# Minibinder design against a Microbacteriaceae acetyltransferase

The starting design is a 94-residue minibinder that lays its strands against a Microbacteriaceae acetyltransferase. All structures here are models, and every gain, loss or tie in binding is computed rather than measured.

Target sequence: MTPFSLRDARLVLNQPTLADVDDITRYCSDPVFEHYLTTPWPYTRDDAVGFVEGYVADGWAENREWTWAVRETDAGPLLGVIGVRVPWGMVGYWLGAEHRGRGLMPEALDAVIDATFARTEIDAVLWECVVGNVASMRVAQKCGFRYTGVRPGQVRGRDGEQSASWTGALRRDDDRSLKDGWPVEP

Starting binder: MKQEIKQINFENLGIFLTSARFGDLVFIELTALKNSKKIEEKQKEAFEELKEKLGVDIKKIQSFSNYDVYAIKVKAEDFDEVLEIVKKADEELK

Binder residues Ile5, Thr18, Ala20, Phe27 and Glu29 gather around target Trp88. The binder's N-terminus hydrogen-bonds to target Glu121 and Asp123, its Lys59 and Lys73 pair with target Glu62, and its Asn66 and Tyr67 meet the target loop around Arg158. Each step modifies the reference, the best design so far, which is initially this one.

## Lys2Tyr/Lys73Met

Binder Lys2, in the N-terminal loop, hydrogen-bonds through its backbone to target Asp123. Lys73, on strand 5, engages both the carboxylate and the backbone of target Glu62. The binder with these substitutions should bind less avidly than the reference.

Tyr2 rests against target Ala124, Leu126 and Ala169, but the backbone bonds from binder residues 1 and 2 disappear, and Met73 finds no lasting partner. The new nonpolar contact apparently cannot repay the lost polar ones.

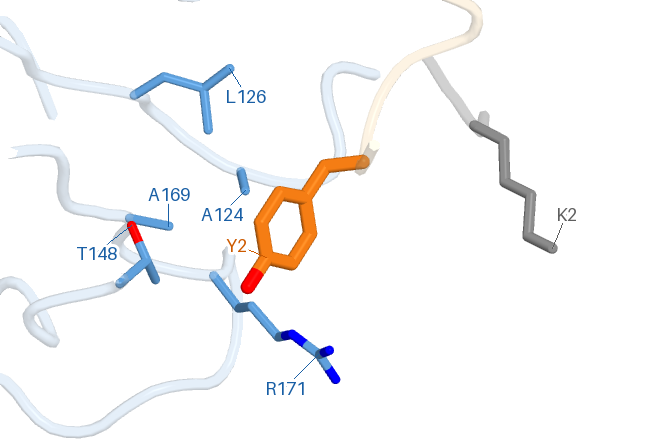
Lys2Tyr near target Ala124, Leu126 and Ala169, with the old binder overlaid on the new pose, the old side chain gray, the new orange and target residues blue. Each close-up shows one of several predicted models, with close polar atoms joined by dashes; the text counts only contacts that most of the models share.

## Phe27Leu/Phe64Leu/Ala71Glu

Binder Phe27, on strand 3, touches target Arg64, Pro87 and Trp88. Phe64, in a loop, covers target Thr38 through Pro40, and Ala71, on strand 5, meets target Arg64. When these substitutions are introduced, predicted binding is greatly weakened.

The variant cannot be placed reliably. Removing aromatic surface and crowding a small residue's site are both plausible causes.

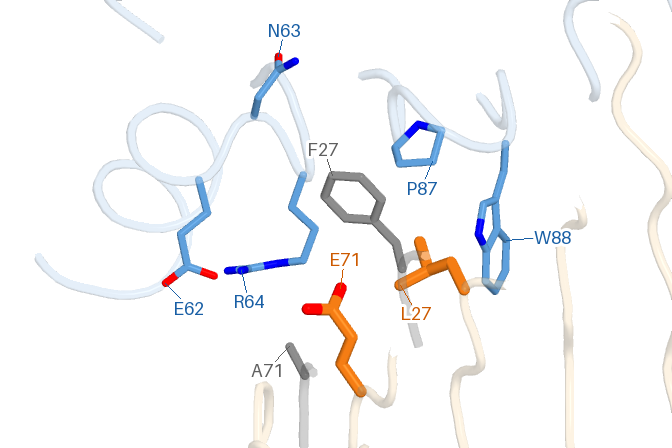
Phe27Leu and Ala71Glu with target Glu62, Arg64, Pro87 and Trp88.

## Gln3Met/Phe27Trp/Lys59Arg

Binder Gln3, in the N-terminal loop, hydrogen-bonds to the backbone of target Trp88, Asp123 and Ala124. Phe27 sits against target Arg64, Pro87 and Trp88, while Lys59, on strand 4, pairs with target Glu62. Following these substitutions, the binder is expected to bind much less tightly.

Trp27 and Arg59 keep their predecessors' partners, but Met3, lacking an amide, makes no persistent contact. Binder Thr18 also loses its bond to target Trp88, and binder Ala71 leaves target Arg64. The missing amide and a bulkier ring shifting its neighbors may both contribute.

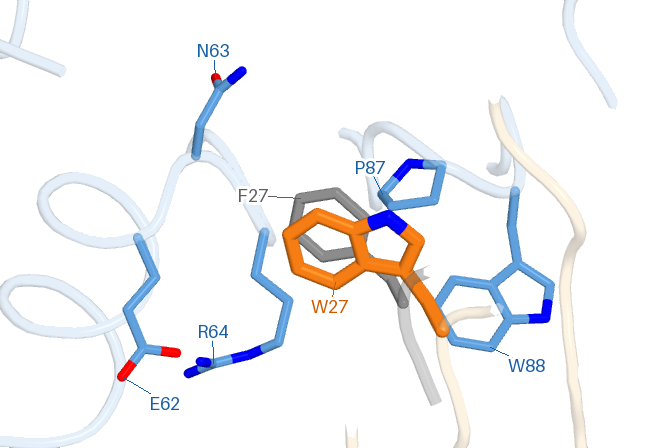
Phe27Trp with target Arg64, Pro87 and Trp88.

## Gln3Ile/Phe27Ile

Binder Gln3 bonds to the target backbone, and Phe27 lies against target Pro87 and Trp88. Owing to these substitutions, the modelled complex weakens sharply.

No dependable pose emerges. Isoleucine offers neither an amide nor a flat ring, so either loss could be responsible.

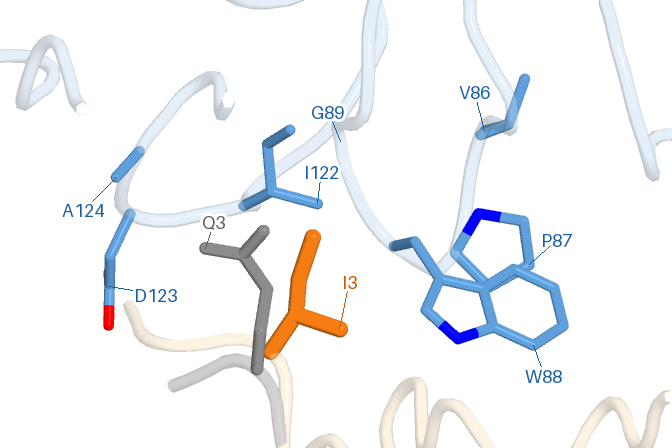
Gln3Ile near target Trp88, Asp123 and Ala124, with the variant overlaid on the earlier design's pose.

## Asn66Asp/Tyr67Leu/Lys73His

Binder loop residue Asn66 and strand 5 residue Tyr67 hydrogen-bond to the backbone of target Arg158 and Arg156, respectively. Lys73 pairs with target Glu62. With these substitutions, the binder's predicted hold loosens.

Asp66 lies against target Asp159, Leu67 only grazes that loop, and His73 has no stable contact. Binder Lys59 gains a salt bridge to target Asp58, seemingly too little to offset the lost bonds.

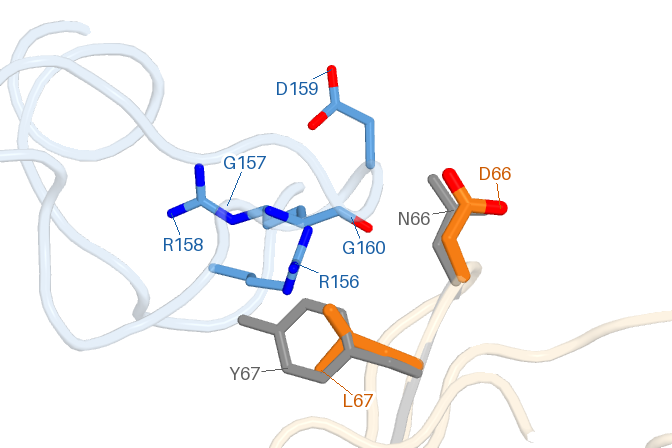
Tyr67Leu and Asn66Asp beside the target loop from Arg156 to Gly160.

## Gln62Phe/Lys73Leu

Binder Gln62, on strand 4, rests against target Tyr55, and Lys73 holds target Glu62. This variant should bind far less avidly than the reference.

Phe62 still meets target Tyr55, but Leu73 loses its partner. Further away, binder Gln3 and Thr18 lose bonds to target Asp123 and Trp88, respectively. This suggests a wider shift, which a new bridge from binder Lys59 to target Asp58 does not rescue.

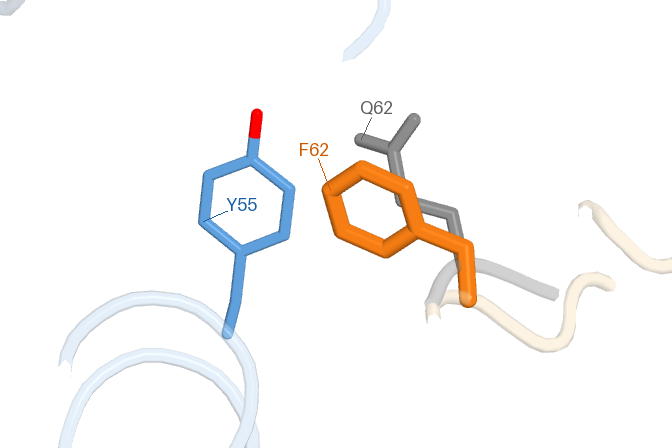
Gln62Phe beside target Tyr55.

## Thr18Ser/Ala20Leu/Lys73Arg

On binder strand 2, Thr18 hydrogen-bonds to target Trp88, and Ala20 fits against target Pro87 and Trp88. Lys73 bridges to target Glu62. When these substitutions are made, computed binding drops steeply.

The binder's position becomes uncertain. Serine keeps a hydroxyl and arginine a positive charge, so crowding by Leu20 is a reasonable but untested explanation.

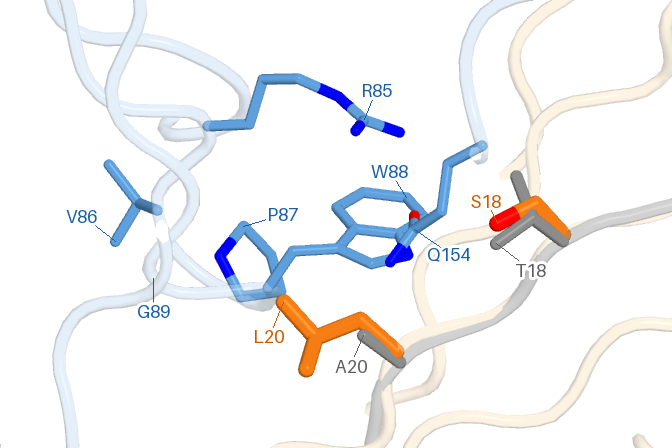
Ala20Leu and Thr18Ser near target Pro87, Trp88 and Gln154, with the variant overlaid on the earlier design's pose.

## Ile5Ser/Phe16Gln

Binder Ile5, on strand 1, contacts target Trp88, and Phe16, on strand 2, contacts target Arg156. Following these substitutions, the binder is predicted to bind less tightly.

Gln16 stays against target Arg156, but Ser5 scarcely reaches the tryptophan, and binder Met1 and Lys2 lose their bonds to target Asp123. Reduced nonpolar cover of the indole may unsettle the nearby N-terminus.

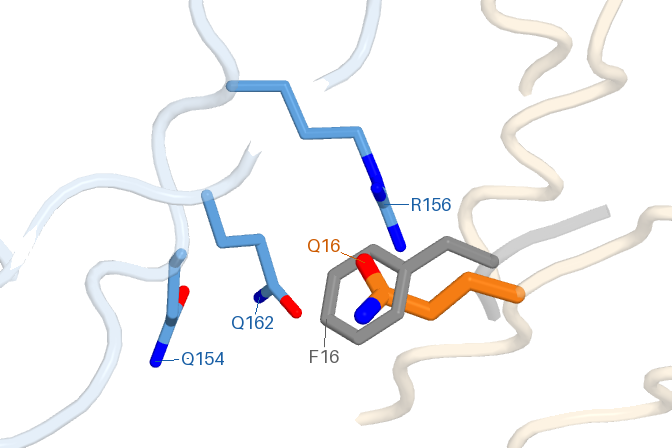
Phe16Gln with target Gln154, Arg156 and Gln162.

## Phe27Val/Ile28Val

On binder strand 3, Phe27 spans target Arg64, Pro87 and Trp88, while Ile28 only brushes that tryptophan. Owing to these substitutions, the complex is expected to weaken greatly.

The model yields no trustworthy placement. Losing the ring at 27 is the likelier cause, since position 28 gives up just one carbon, although an effect on the binder's fold remains possible.

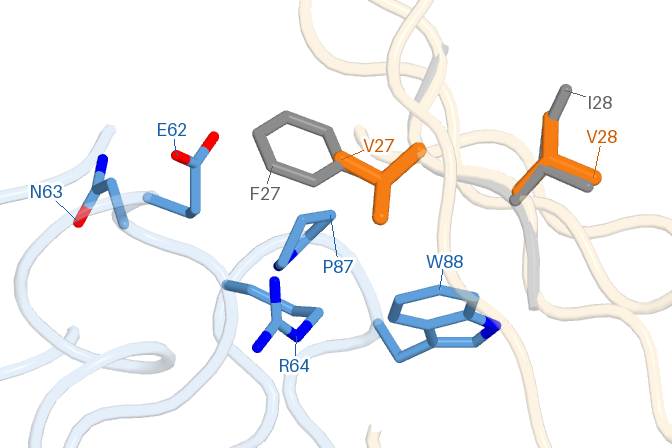
Phe27Val and Ile28Val near target Arg64, Pro87 and Trp88, with the variant overlaid on the earlier design's pose.

## Lys59Leu/Asn66Glu

Binder Lys59 forms a salt bridge with target Glu62, and Asn66 bonds to the backbone of target Arg158. With these substitutions, the modelled hold is essentially unchanged, and the reference stays.

Leu59 leans against target Glu62, and Glu66 against target Asp159. Both original polar interactions appear dispensable here, perhaps because binder Lys73 and Tyr67 remain to serve the same regions.

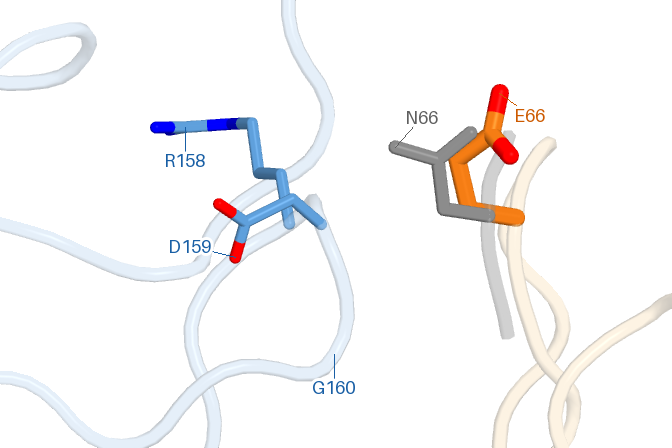
Asn66Glu beside target Arg158, Asp159 and Gly160.

## Lys2Arg/Phe16Leu

Binder Lys2 makes a backbone bond to target Asp123, and Phe16 lies against target Arg156. This variant should bind about as avidly as the reference, which is retained.

Arg2 makes only slight contact with target Asp123, and Leu16 turns to target Gln162. Binder Gln7 gains a bond to the backbone of target Pro152, while binder Thr18 loses its bond to target Trp88. These exchanges seem to balance.

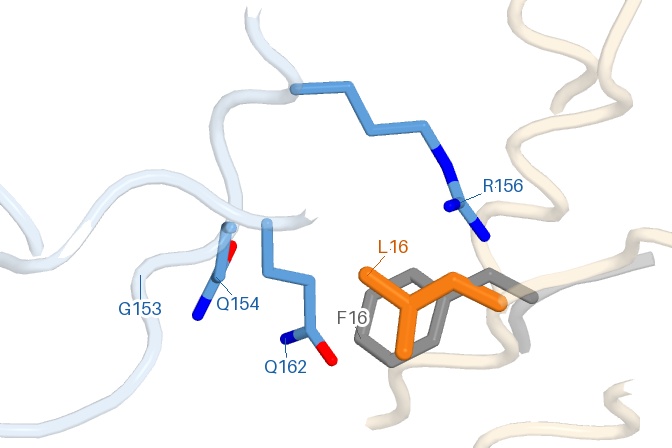
Phe16Leu with target Gln154, Arg156 and Gln162.

## Phe22Tyr/Glu29Asp

Binder Phe22, on strand 2, covers target Val86, Pro87, Thr120 and Ile122. Glu29, on strand 3, pairs with target Arg85 and touches target Trp88. When these substitutions are introduced, predicted binding is left much as it was, and neither is kept.

Tyr22 preserves its contacts except with target Thr120. Asp29 bridges to target Arg64 as well as Arg85, while binder Lys59 loses target Glu62. Keeping the ring and the charge probably explains the tie.

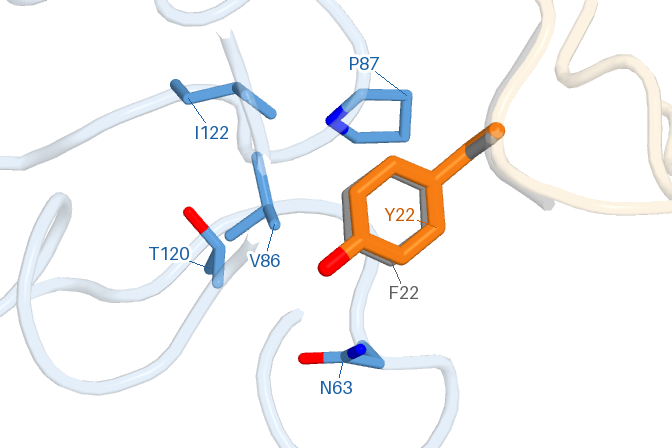
Phe22Tyr with target Val86, Pro87, Thr120 and Ile122.

## Gln3Glu/Phe27Trp/Ile61Val

Binder Gln3 bonds to the target backbone, while Phe27 and strand 4 residue Ile61 both touch target Arg64. Following these substitutions, the binder is expected to bind far less tightly.

No reliable arrangement is found. Glutamate cannot donate hydrogen bonds as glutamine does and would sit near target Asp123, but the larger Trp27 or shorter Val61 could also be responsible.

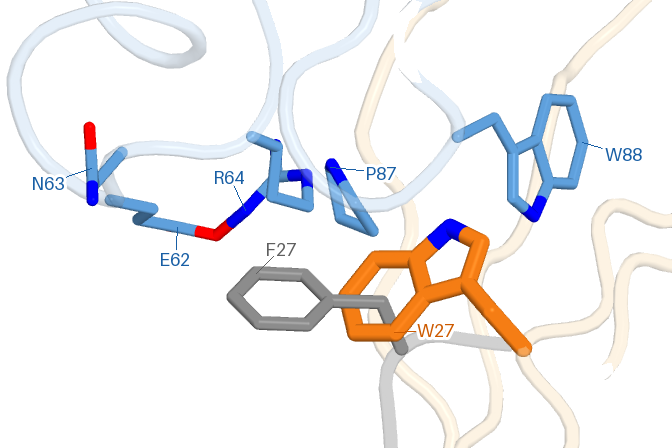
Phe27Trp with target Glu62, Arg64, Pro87 and Trp88.

## Phe16Leu/Phe22Tyr/Ser63Lys

Binder Phe16 touches target Arg156, Phe22 covers the target patch around Pro87 and Ile122, and Ser63, on strand 4, has no regular partner. Owing to these substitutions, the modelled complex strengthens, and this variant becomes the reference.

Leu16 meets target Gln154 and Gln162, Tyr22 stays on target Pro87 and Ile122, and Lys63 grazes target Pro40. Binder Gln7 and Asn9 gain bonds to target Pro152 and Arg156, respectively, while binder Thr18 trades its bond to target Trp88 for contact with target Gln154. A better fit along this loop may help, but Leu16 and Tyr22 each appeared in a tie, and the contacts do not single out a cause.

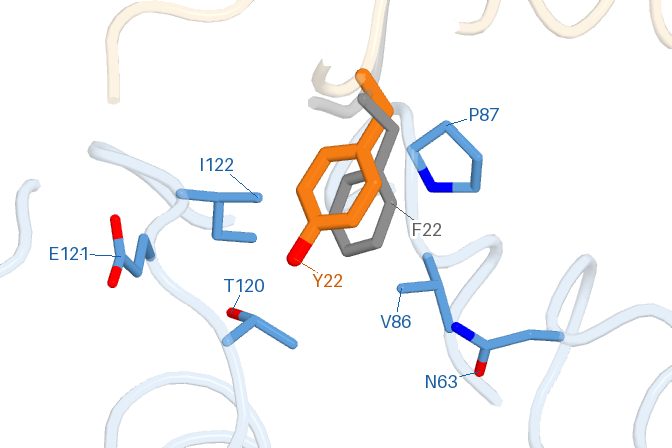
Phe22Tyr with target Val86, Pro87, Thr120 and Ile122.

## Glu29Leu/Thr31Gln

On binder strand 3, Glu29 pairs with target Arg85 beside target Trp88, and Thr31 touches target Arg156. With these substitutions, the predicted hold tightens, and both are carried forward.

Leu29 gives up the salt bridge but lies against target Arg85 and Trp88. Gln31 hydrogen-bonds to target Arg156 and the backbone of target Gln154, while binder Asn9 releases that arginine. Nonpolar cover beside the indole and a longer polar reach could each contribute.

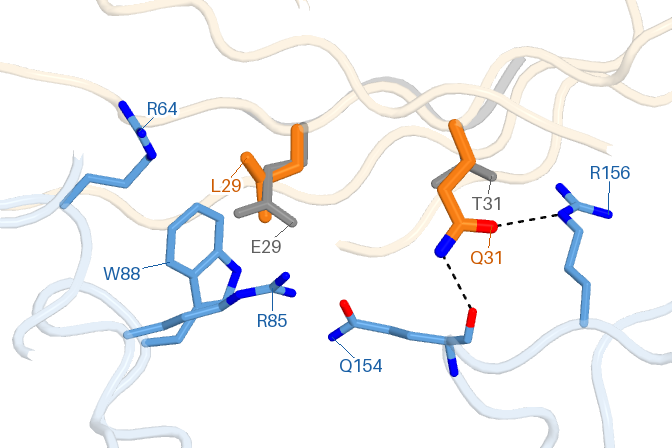
Glu29Leu and Thr31Gln with target Arg85, Trp88, Gln154 and Arg156.

## The resulting design

The best design overall carries Phe16Leu/Phe22Tyr/Glu29Leu/Thr31Gln/Ser63Lys. It is predicted to bind better than the start, with a confidently modelled interface.

Final binder: MKQEIKQINFENLGILLTSARYGDLVFILLQALKNSKKIEEKQKEAFEELKEKLGVDIKKIQKFSNYDVYAIKVKAEDFDEVLEIVKKADEELK

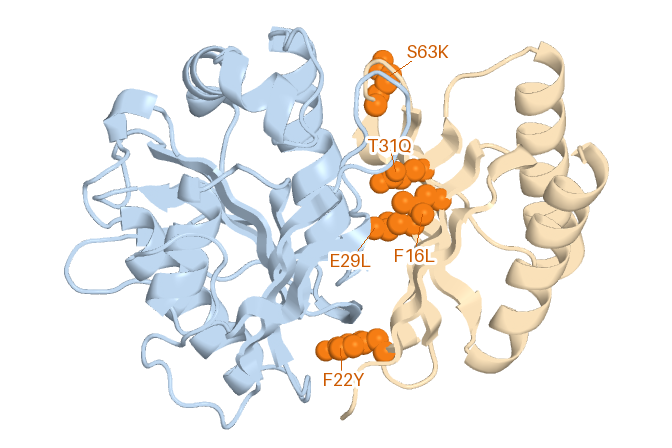
The whole final complex, with the target pale blue, the binder pale orange and side chains that differ from the start as orange spheres.

## What this target wants

The predictions favor close nonpolar cover of target Pro87 and Trp88, supplied by binder Ile5, a small Ala20, an aromatic residue at 22, Phe27 and Leu29. Around that center they favor polar partners: binder Gln3 for the target backbone near Asp123, Gln31 for target Gln154 and Arg156, and Lys73 for target Glu62. Binder Tyr67 is worth keeping beside target Arg156, whereas positions 16, 59 and 66 appear more tolerant.

Because substitutions always came in groups, these preferences are inferences. Every variant replacing binder Phe27 is predicted to bind far worse, including those also replacing Gln3, and every variant replacing Lys73 also loses ground. The predictions argue against altering those residues, enlarging binder position 20, or making position 5 small and polar.